A nanobody against O6-methylguanine-DNA methyltransferase

The target is the DNA repair protein O6-methylguanine-DNA methyltransferase from Gammaproteobacteria: MNEFTQSIYMNLAQIPKGRIISYGQLAKLAGYPNHSRHVGKTLAKLPKDTTLPWHRVVNSQGRISLSGDSFYKQKERLEKEGIAICENGKIMNFKQVIMQ

The starting binder is a nanobody of 121 residues: EVQLVESGGGVVQPGGSLRLSCAASGFTISSYFMYWYRQAAGIERELIARITPSGRILYVDSVKGRFTISRDNSENTMYLQMNSLRAEDTGLYYCAKFTLSPSPPRLELIWGQGTLVTVSS

Here is the predicted structure of the unmutated complex.
């Protein structure tokens, strides 16, 4: 596992329940502020049985960017944590739940 | 045995400087992600700085430009140089070794016991 992937996973693991972060913010916290797209690819490689909270990562516009079954899986997990999601994937209480 | 021992804390006036040390034993400090955290009374521990095995450094905004993380691999020791100290920097300062278990990936943490920094006039 390369240092980029470790940095992403370590910071991902620290996102609290009921909070969210953007791909760009996660990249910044990992020390790679210009690599937000690479974060998405790195999260996509997580095994299906992962306990890392990939569902707490959204795009900078406060929207779920995944599609198909992954969209609904992420939406359901966020809703269980008290994060309200519109049908189109937009976080309704974004300012209240986004990490700074 | 894996251990982290912080030292260098004390009482300083606002604007003063301190240098904290984190001596590691039982592992090679340059092989792991190493962190400085601090904890003020009644508040959760907060990240202040991190150094990676390759030497990549991150600071949180509140300390950027005032604090400098470094390490001396021959002494197996990490440092935090703290300049322009403010009252809000008062707290217990911890170093930590973070590792990620491989399957499934899970965060593992080892903490030192902390060193107290008090910034007061």
């Amino acid at each position: 596992m390369n240092e980029f992937t470790q940095s992403i996973y370590m910071n991902l693991a620290q996102i609290p329940k009921g909070r969210i972060i953007s791909y760009g913010q996660l990249a910044k916290l990992a020390g790679y502020p210009n690599h937000s797209r690479h974060v998405g690819k790195t999260l996509a490689k997580l095994p299906k049985d992962t306990t890392l909270p990939w569902h707490r990562v959204v795009n900078s516009q406060g929207r779920i960017s995944l599609s198909g079954d992954s969209f609904y899986k992420q939406k359901e997990r966020l809703e269980k944590e008290g994060i309200a999601i519109c049908e189109n994937g937009k976080i309704m209480n974004f300012k209240q739940v986004i990490m700074q | 045995e894996v251990q982290l021992v912080e030292s260098g804390g004390g009482v300083v006036q606002p604007g003063g400087s301190l240098r904290l040390s984190c001596a590691a034993s039982g592992f090679t400090i340059s092989s792991y992600f190493m962190y400085w955290y601090r904890q003020a009374a009644g508040i959760e521990r907060e990240l202040i700085a991190r150094i990676t095995p390759s030497g990549r450094i991150l600071y949180v905004d509140s300390v950027k430009g005032r604090f400098t993380i470094s390490r001396d691999n021959s002494e197996n020791t990490m440092y935090l140089q703290m300049n322009s100290l403010r009252a809000e920097d008062t707290g217990l300062y911890y170093c930590a070794k973070f590792t990620l278990s491989p399957s499934p990936p899970r965060l593992e943490l080892i903490w030192g016991q902390g060193t107290l920094v008090t910034v007061s006039s």

All structures and binding outcomes here come from computation, not measurement. Residues are numbered sequentially along each chain, without an antibody numbering scheme.

The site centres on the target's first helix, which presents polar Glu3, Gln6 and Ser7 beside the more hydrophobic Tyr9, Met10 and Ala13. Of the binder's three recognition loops, CDR1 lies against this helix, CDR2 meets target Glu3 and Leu29 to Tyr32, and CDR3 reaches from the helix to the target loop around Pro47. Each variant is made from, and compared with, the best design so far, called the template. Changes are always in the binder.

The first variant carries Pro105Tyr in CDR3, where the proline rests against target Pro47. The change is predicted to enhance affinity. The tyrosine keeps that contact and adds target Met1, Tyr9, Leu46 and Leu52, while the backbone of binder Pro104 gains a hydrogen bond to target Thr50. The larger ring probably fills hydrophobic space between helix and loop. This variant becomes the template.

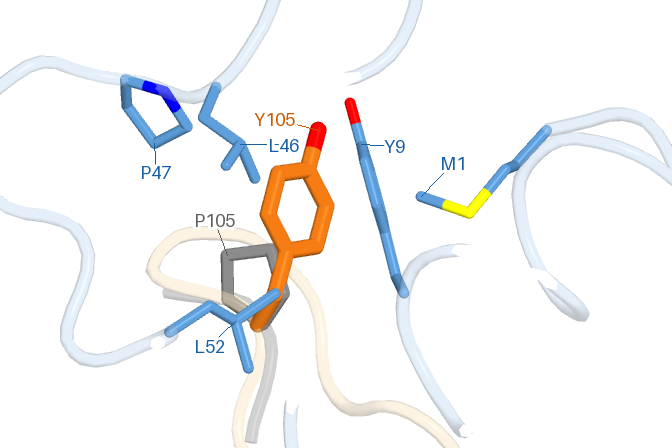
Pro105Tyr, with the old side chain gray, the new one orange, and target Met1, Tyr9, Leu46, Pro47 and Leu52 blue. These views use one predicted model apiece and draw its polar contacts as dashes; only those that persist from model to model count as bonds in the text.

Phe33Gln, Pro53Gln and Leu100Met come together. The phenylalanine lies across target Glu3, Gln6, Ser7 and Met10, the proline grazes Glu3, and the leucine touches target Met1, Tyr9 and Met10. The model estimates that the combination greatly boosts binding, and it becomes the template. Binder Gln33 hydrogen-bonds to target Ser7 and the Glu3 backbone, and through its own backbone to Gln6. Binder Gln53 meets target Glu3, and the methionine touches target Met1, Tyr9 and Leu52. Binder Arg56 gains a salt bridge to target Glu3, although hydrogen bonds from binder Tyr37 and Pro104 disappear. An amide plausibly suits the polar end of the helix better than a phenyl ring, but no single change can be credited.

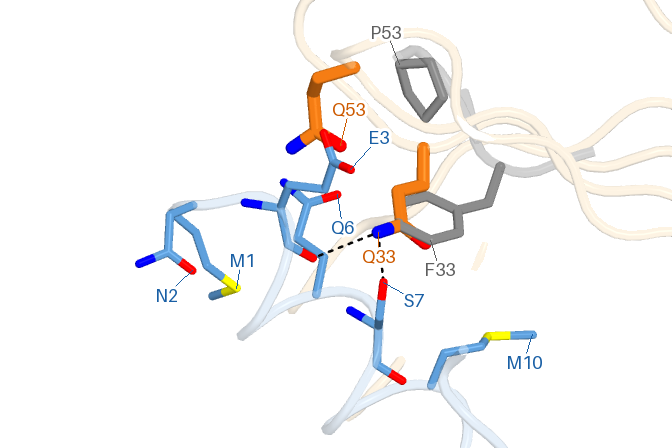
Phe33Gln and Pro53Gln beside target Glu3, Gln6, Ser7 and Met10.

The next variant combines Gln33Arg, Thr52Tyr, Arg56Leu and Leu58Tyr. Binder Gln33, Thr52 and Arg56 all make polar contacts with target Glu3, while binder Leu58 only brushes target Leu29. Following these changes, the modelled complex shows severely impaired binding. No reliable pose emerges, so disruption of the network around Glu3 is only a likely explanation.

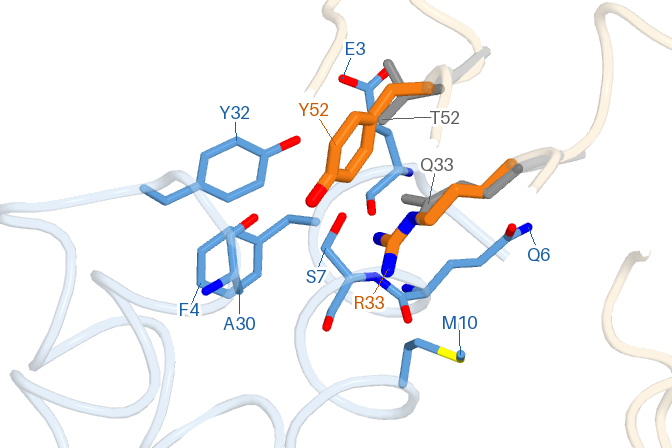
Gln33Arg and Thr52Tyr near target Glu3, Gln6, Ser7 and Tyr32.

Tyr105Arg replaces a ring that now lies against target Tyr9, Leu46, Pro47 and Thr50, on a backbone hydrogen-bonded to target Thr50 and Thr51. The prediction is a large impairment. Arginine preserves the backbone bonds but loses Tyr9 and Leu46, suggesting that a flexible, charged chain covers this hydrophobic patch poorly.

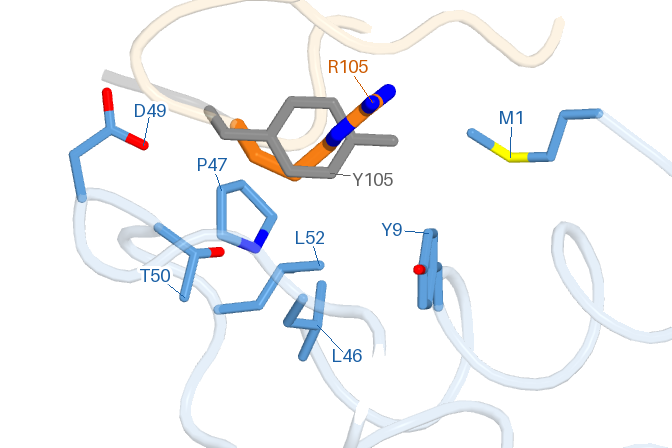
Tyr105Arg among target Tyr9, Leu46, Pro47 and Thr50.

Another variant carries Ser54Arg, Phe98Trp, Met100Tyr and Pro104Tyr. The serine hydrogen-bonds to target Glu3, the phenylalanine and methionine share target Met1 and Tyr9, and the proline touches target Asp49 and Thr51. This mutant is expected to bind far less avidly than the template. Its placement on the target is uncertain. Every replacement is larger, so crowding is a plausible cause, as is an altered contact with Glu3.

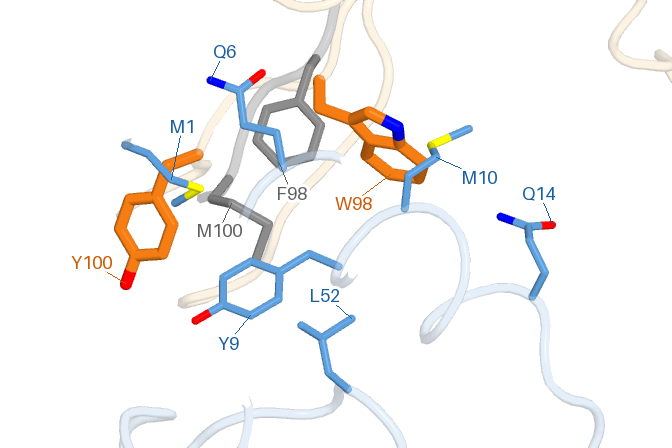
Phe98Trp and Met100Tyr beside target Met1, Gln6, Tyr9 and Met10.

Gln53Arg and Arg56His, both at residues contacting target Glu3, accompany Leu107Tyr, where the leucine sits on target Met10 and Ala13. The variant is predicted to show much weaker binding than the template. The model cannot place it with confidence. Histidine lacks arginine's reach and dependable charge, and tyrosine may be too bulky against the helix.

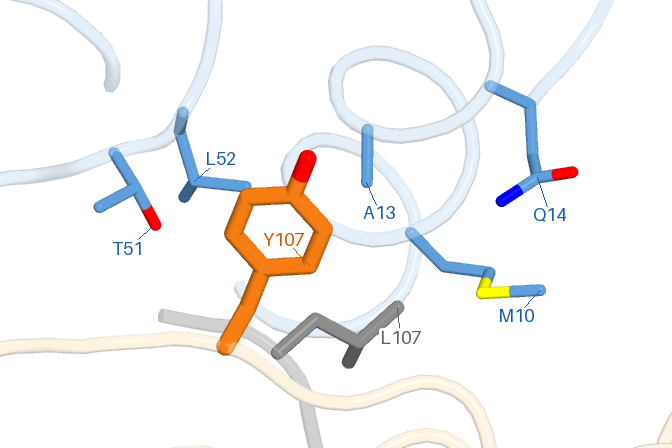
Leu107Tyr beside target Met10, Ala13 and Gln14.

Gln53Asn, Arg56Tyr and Tyr105Phe alter both flanks of the interface. The glutamine touches target Glu3, the arginine spans target Glu3, Gly31 and Tyr32, and the tyrosine lies between helix and loop. The combination is computed to reduce affinity sharply. Binder Asn53 and Phe105 retain their predecessors' contacts, whereas Tyr56 holds no lasting contact. This points toward position 56 without isolating it.

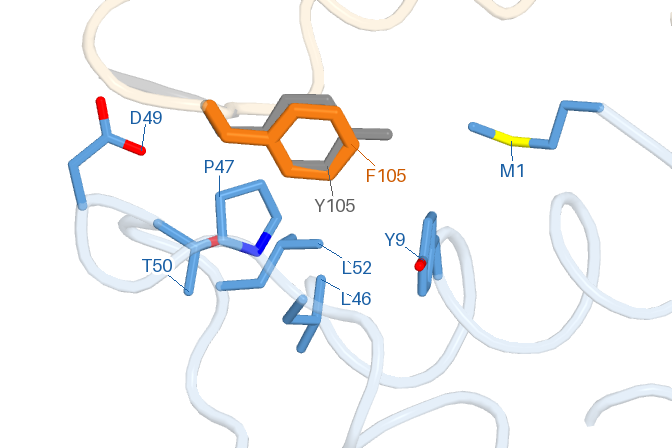
Tyr105Phe among target Tyr9, Leu46, Pro47 and Thr50.

Tyr35Leu, Arg50Ile, Arg56Glu and Leu107Met are made together. The tyrosine and leucine touch target Met10, and the arginines hydrogen-bond to the backbone of target Ala30 and Gly31, respectively. The model estimates greatly diminished binding and gives no dependable geometry. Neither isoleucine nor glutamate can replace an arginine side chain as a hydrogen-bond donor, and the glutamate may also repel target Glu3.

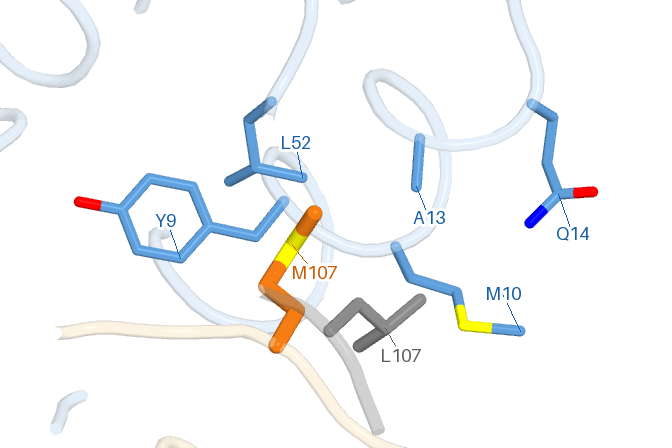
Leu107Met near target Tyr9, Met10, Ala13 and Leu52.

Tyr105Met exchanges the ring on target Tyr9, Leu46, Pro47 and Thr50 for an unbranched hydrophobic chain. Following this change, predicted binding is heavily impaired. Methionine touches the same residues and keeps the backbone bonds, so the local contacts do not explain the result, although binder Arg56 loses its salt bridge elsewhere. A flat, rigid ring may matter more here than hydrophobicity alone.

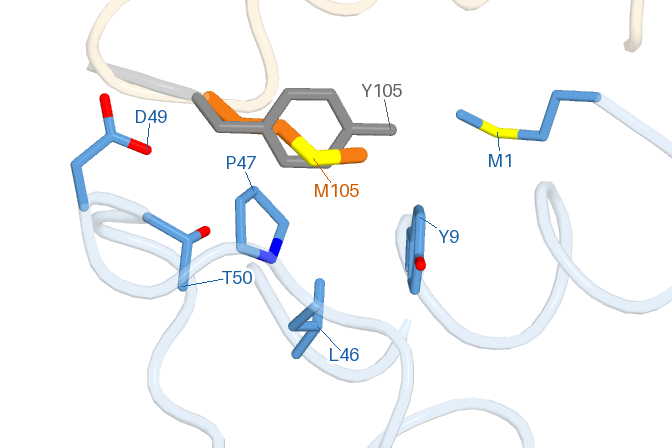
Tyr105Met among target Tyr9, Leu46, Pro47 and Thr50.

The next changes are Ile29Phe, Tyr32Asn, Gln53Pro and Ser103Arg. The isoleucine has no persistent target contact, the tyrosine and serine skim target Gln6 and Asp49, respectively, and the glutamine rests on target Glu3. The prediction is an improvement, and the variant becomes the template. The new residues make much the same contacts as the old. Elsewhere, the backbone of binder Ser31 gains a hydrogen bond to target Gln6, CDR3 rearranges its packing over target Met1, Tyr9 and Met10, and binder Arg56 loses its salt bridge. The benefit may come indirectly through loop shape, and it cannot be assigned to one change.

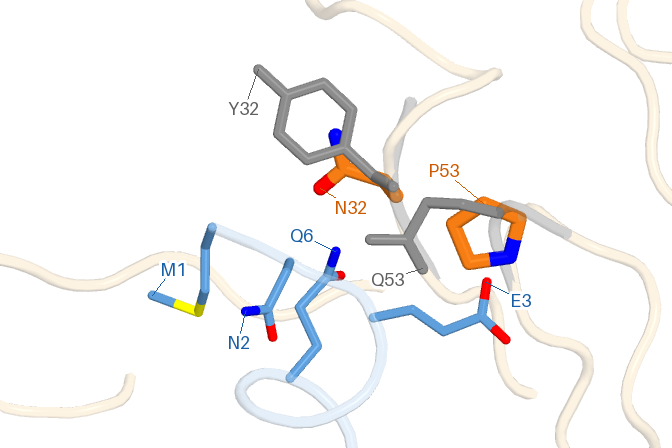
Gln53Pro and Tyr32Asn near target Met1, Asn2, Glu3 and Gln6.

Ser31Met, Arg103Leu and Tyr105Arg replace the serine newly bonded to target Gln6, the arginine grazing target Asp49, and the ring between helix and loop. The mutant is expected to bind much less avidly than the template. It has no trustworthy pose, but Tyr105Arg is damaging alone in the preceding template and could account for much of the loss.

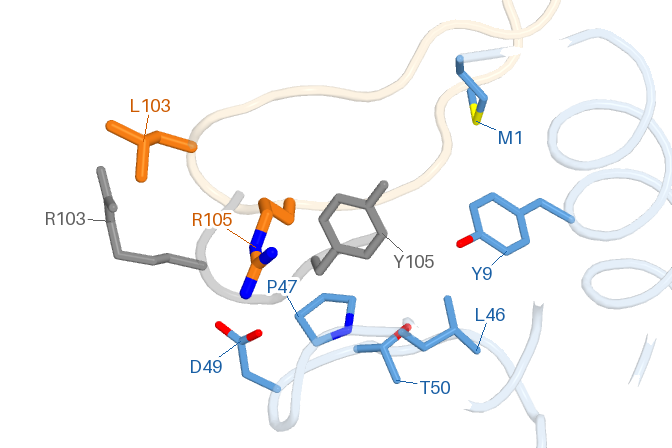
Tyr105Arg and Arg103Leu near target Tyr9, Leu46, Pro47 and Asp49.

Asn32Tyr, Gln33Phe and Met100Leu each restore a starting residue. The asparagine brushes target Gln6, the glutamine bonds to target Glu3, Gln6 and Ser7, and the methionine touches target Tyr9 and Leu52. The variant is predicted to show far weaker binding than the template. Binder Phe33 still lies on the helix but lacks the hydrogen bonds to Glu3 and Ser7, the leucine trades target Leu52 for Met1, and binder Tyr32 remains marginal. Binder Arg50, Arg56 and Tyr105 also lose contacts, suggesting that a poorer fit on the helix unsettles both flanks.

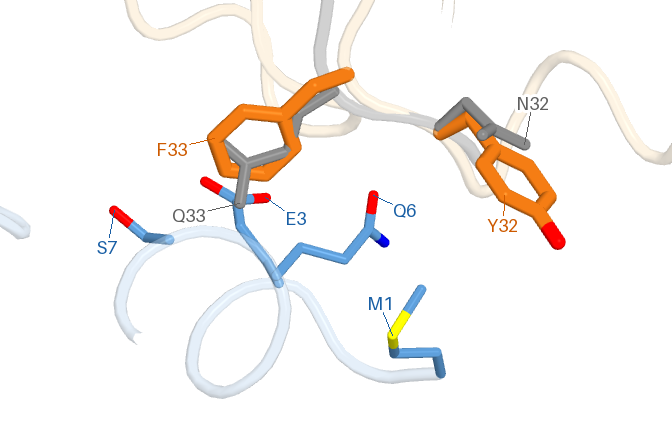
Gln33Phe and Asn32Tyr beside target Met1, Glu3, Gln6 and Ser7.

Thr52Asn, Arg56Tyr and Phe98His follow. The threonine bonds to target Glu3, the arginine engages target Gly31 and Tyr32, and the phenylalanine covers target Met1, Gln6 and Met10. Together the changes are strongly affinity-reducing in the model, which leaves the pose unresolved. Disturbed CDR2 hydrogen bonds and a more polar ring against the methionines could both contribute.

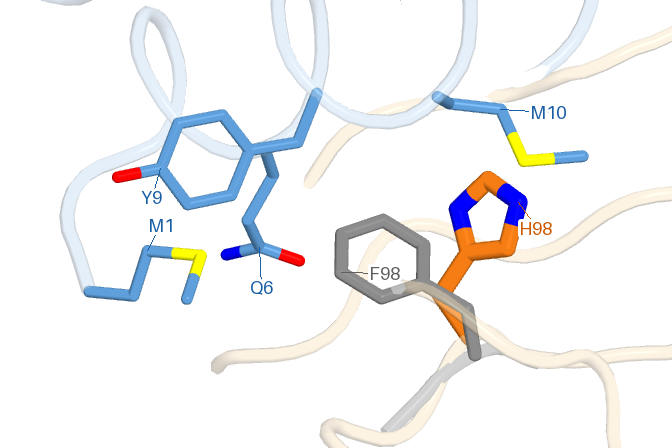
Phe98His beside target Met1, Gln6, Tyr9 and Met10.

Ser54Ile, Arg103Met and Tyr105Lys act on a serine bonded to target Glu3, an arginine at the edge of target Asp49, and the ring against target Tyr9 and Leu46. The model estimates that binding falls steeply. The new contacts cannot be read with confidence, but isoleucine has no hydroxyl to offer Glu3, and lysine probably shares arginine's mismatch at position 105.

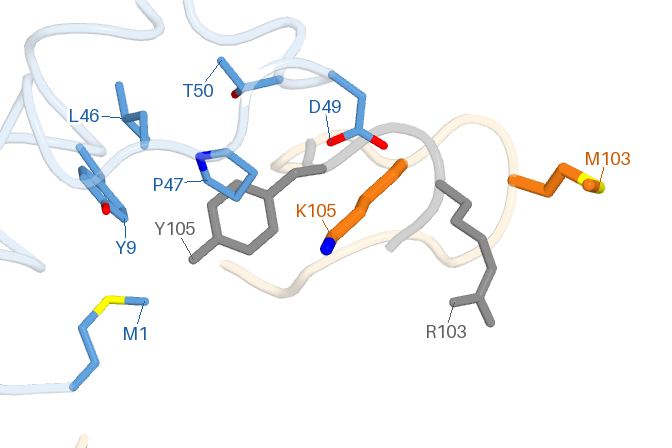
Tyr105Lys and Arg103Met near target Tyr9, Leu46, Pro47 and Asp49.

Tyr105Phe, now made alone, removes only the hydroxyl from the ring on target Tyr9, Leu46, Pro47 and Thr50. Following this change, the modelled complex shows impaired binding. Phenylalanine keeps these contacts and adds target Leu52, but binder Ser31 and Gln33 lose their backbone bonds to target Gln6. The penalty is milder than with methionine or arginine, consistent with a preference for an aromatic ring. The hydroxyl has no identified partner, so its advantage is unexplained.

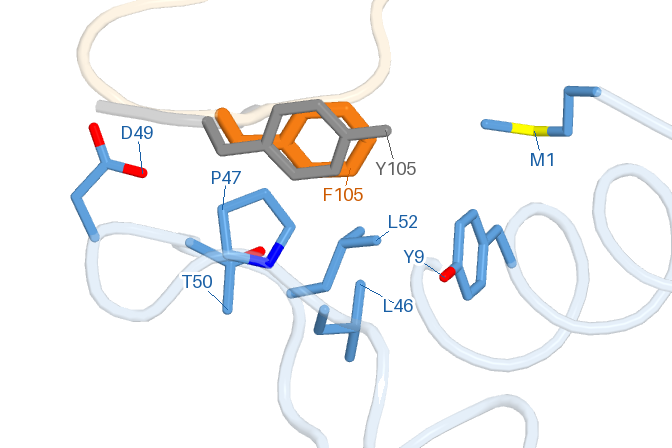
Tyr105Phe among target Tyr9, Leu46, Pro47, Thr50 and Leu52.

Phe29Ile, Gln33Phe, Met100Leu and Leu109Ile are combined. The phenylalanine has no stable target partner, the glutamine bonds to the helix, the methionine touches target Tyr9 and Leu52, and the leucine meets target Met10. The prediction is an impairment. Binder Phe33 packs without hydrogen bonds, binder Leu100 misses target Leu52, and binder Ile109 makes no lasting contact. A new salt bridge from binder Arg103 to target Asp49 apparently does not compensate. The result again supports glutamine at 33 with methionine at 100, without separating their effects.

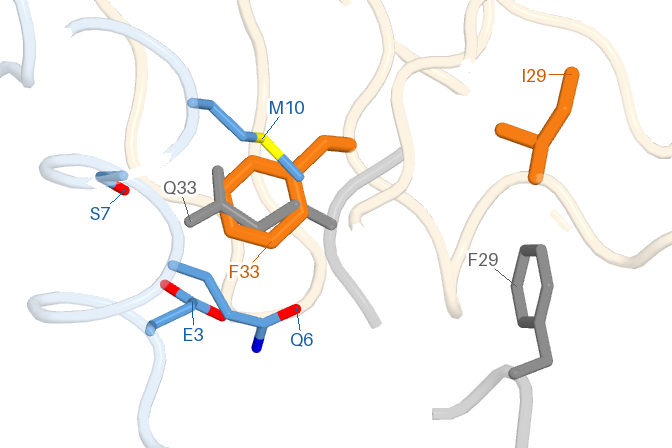
Gln33Phe and Phe29Ile with target Glu3, Gln6, Ser7 and Met10.

Arg56Tyr on its own replaces the side chain that hydrogen-bonds to the backbone of target Gly31 and lies against target Tyr32. The mutant is expected to bind far less avidly than the template, and no clear pose is found. Since this template already lacks the salt bridge to target Glu3, arginine's value probably lies in its reach to the backbone and its packing against the target's ring.

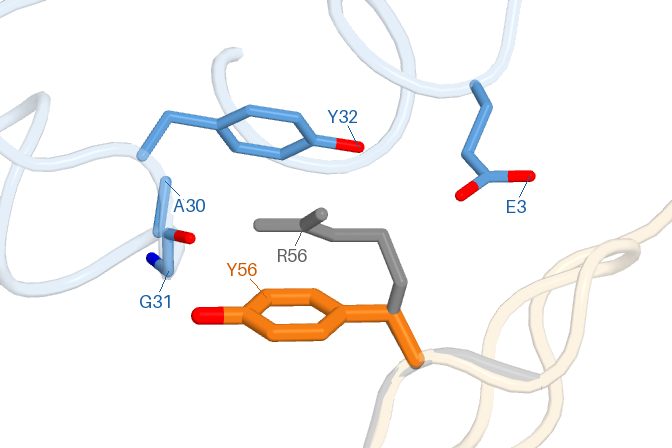
Arg56Tyr near target Glu3, Ala30, Gly31 and Tyr32.

Ser31Phe, Ser54Leu and Arg56Lys change residues that hydrogen-bond to target Gln6, Glu3 and Gly31, respectively. The variant is predicted to show much weaker binding than the template. Its geometry is uncertain. Bulky hydrophobic groups may fit poorly at the polar end of the helix, and lysine retains arginine's charge without its flat guanidinium group.

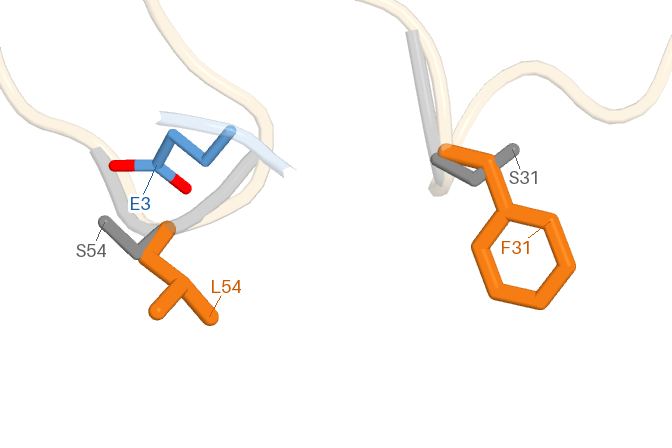
Ser31Phe and Ser54Leu with target Glu3.

The best design overall is the template that this leaves standing: EVQLVESGGGVVQPGGSLRLSCAASGFTFSSNQMYWYRQAAGIERELIARITPSGRILYVDSVKGRFTISRDNSENTMYLQMNSLRAEDTGLYYCAKFTMSPRPYRLELIWGQGTLVTVSS

It differs from the start by Ile29Phe, Tyr32Asn, Phe33Gln, Leu100Met, Ser103Arg and Pro105Tyr, with position 53 back at proline. It is predicted to bind far better than the starting nanobody, and its interface is modelled with confidence.

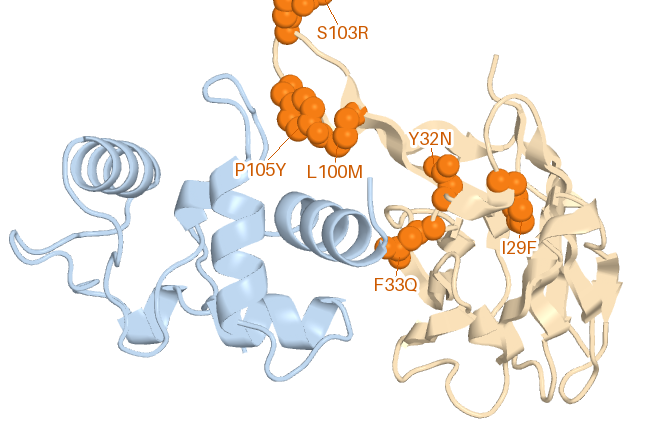
The final complex, with the target pale blue, the binder pale orange, and side chains that differ from the start as orange spheres.

The predictions favor a binder that meets the polar end of the target helix with hydrogen-bonding side chains: glutamine at 33, and small hydroxyl-bearing residues at 52 and 54 facing target Glu3. They favor arginine at 56 against target Gly31 and Tyr32, with binder Arg50 bonding to the neighbouring target backbone. Over target Tyr9, Met10, Ala13 and Leu52, they favor hydrophobic packing from binder Phe98, Met100, Leu107 and Leu109, with tyrosine at 105 bridging helix and loop. The evidence is most direct for positions 56 and 105, which are changed singly, and the other preferences are inferred from grouped changes. The predictions argue against charged or non-aromatic residues at 105, replacement of Arg56, bulky groups at 52 and 54, and enlargement of the CDR3 side chains that already sit against the helix.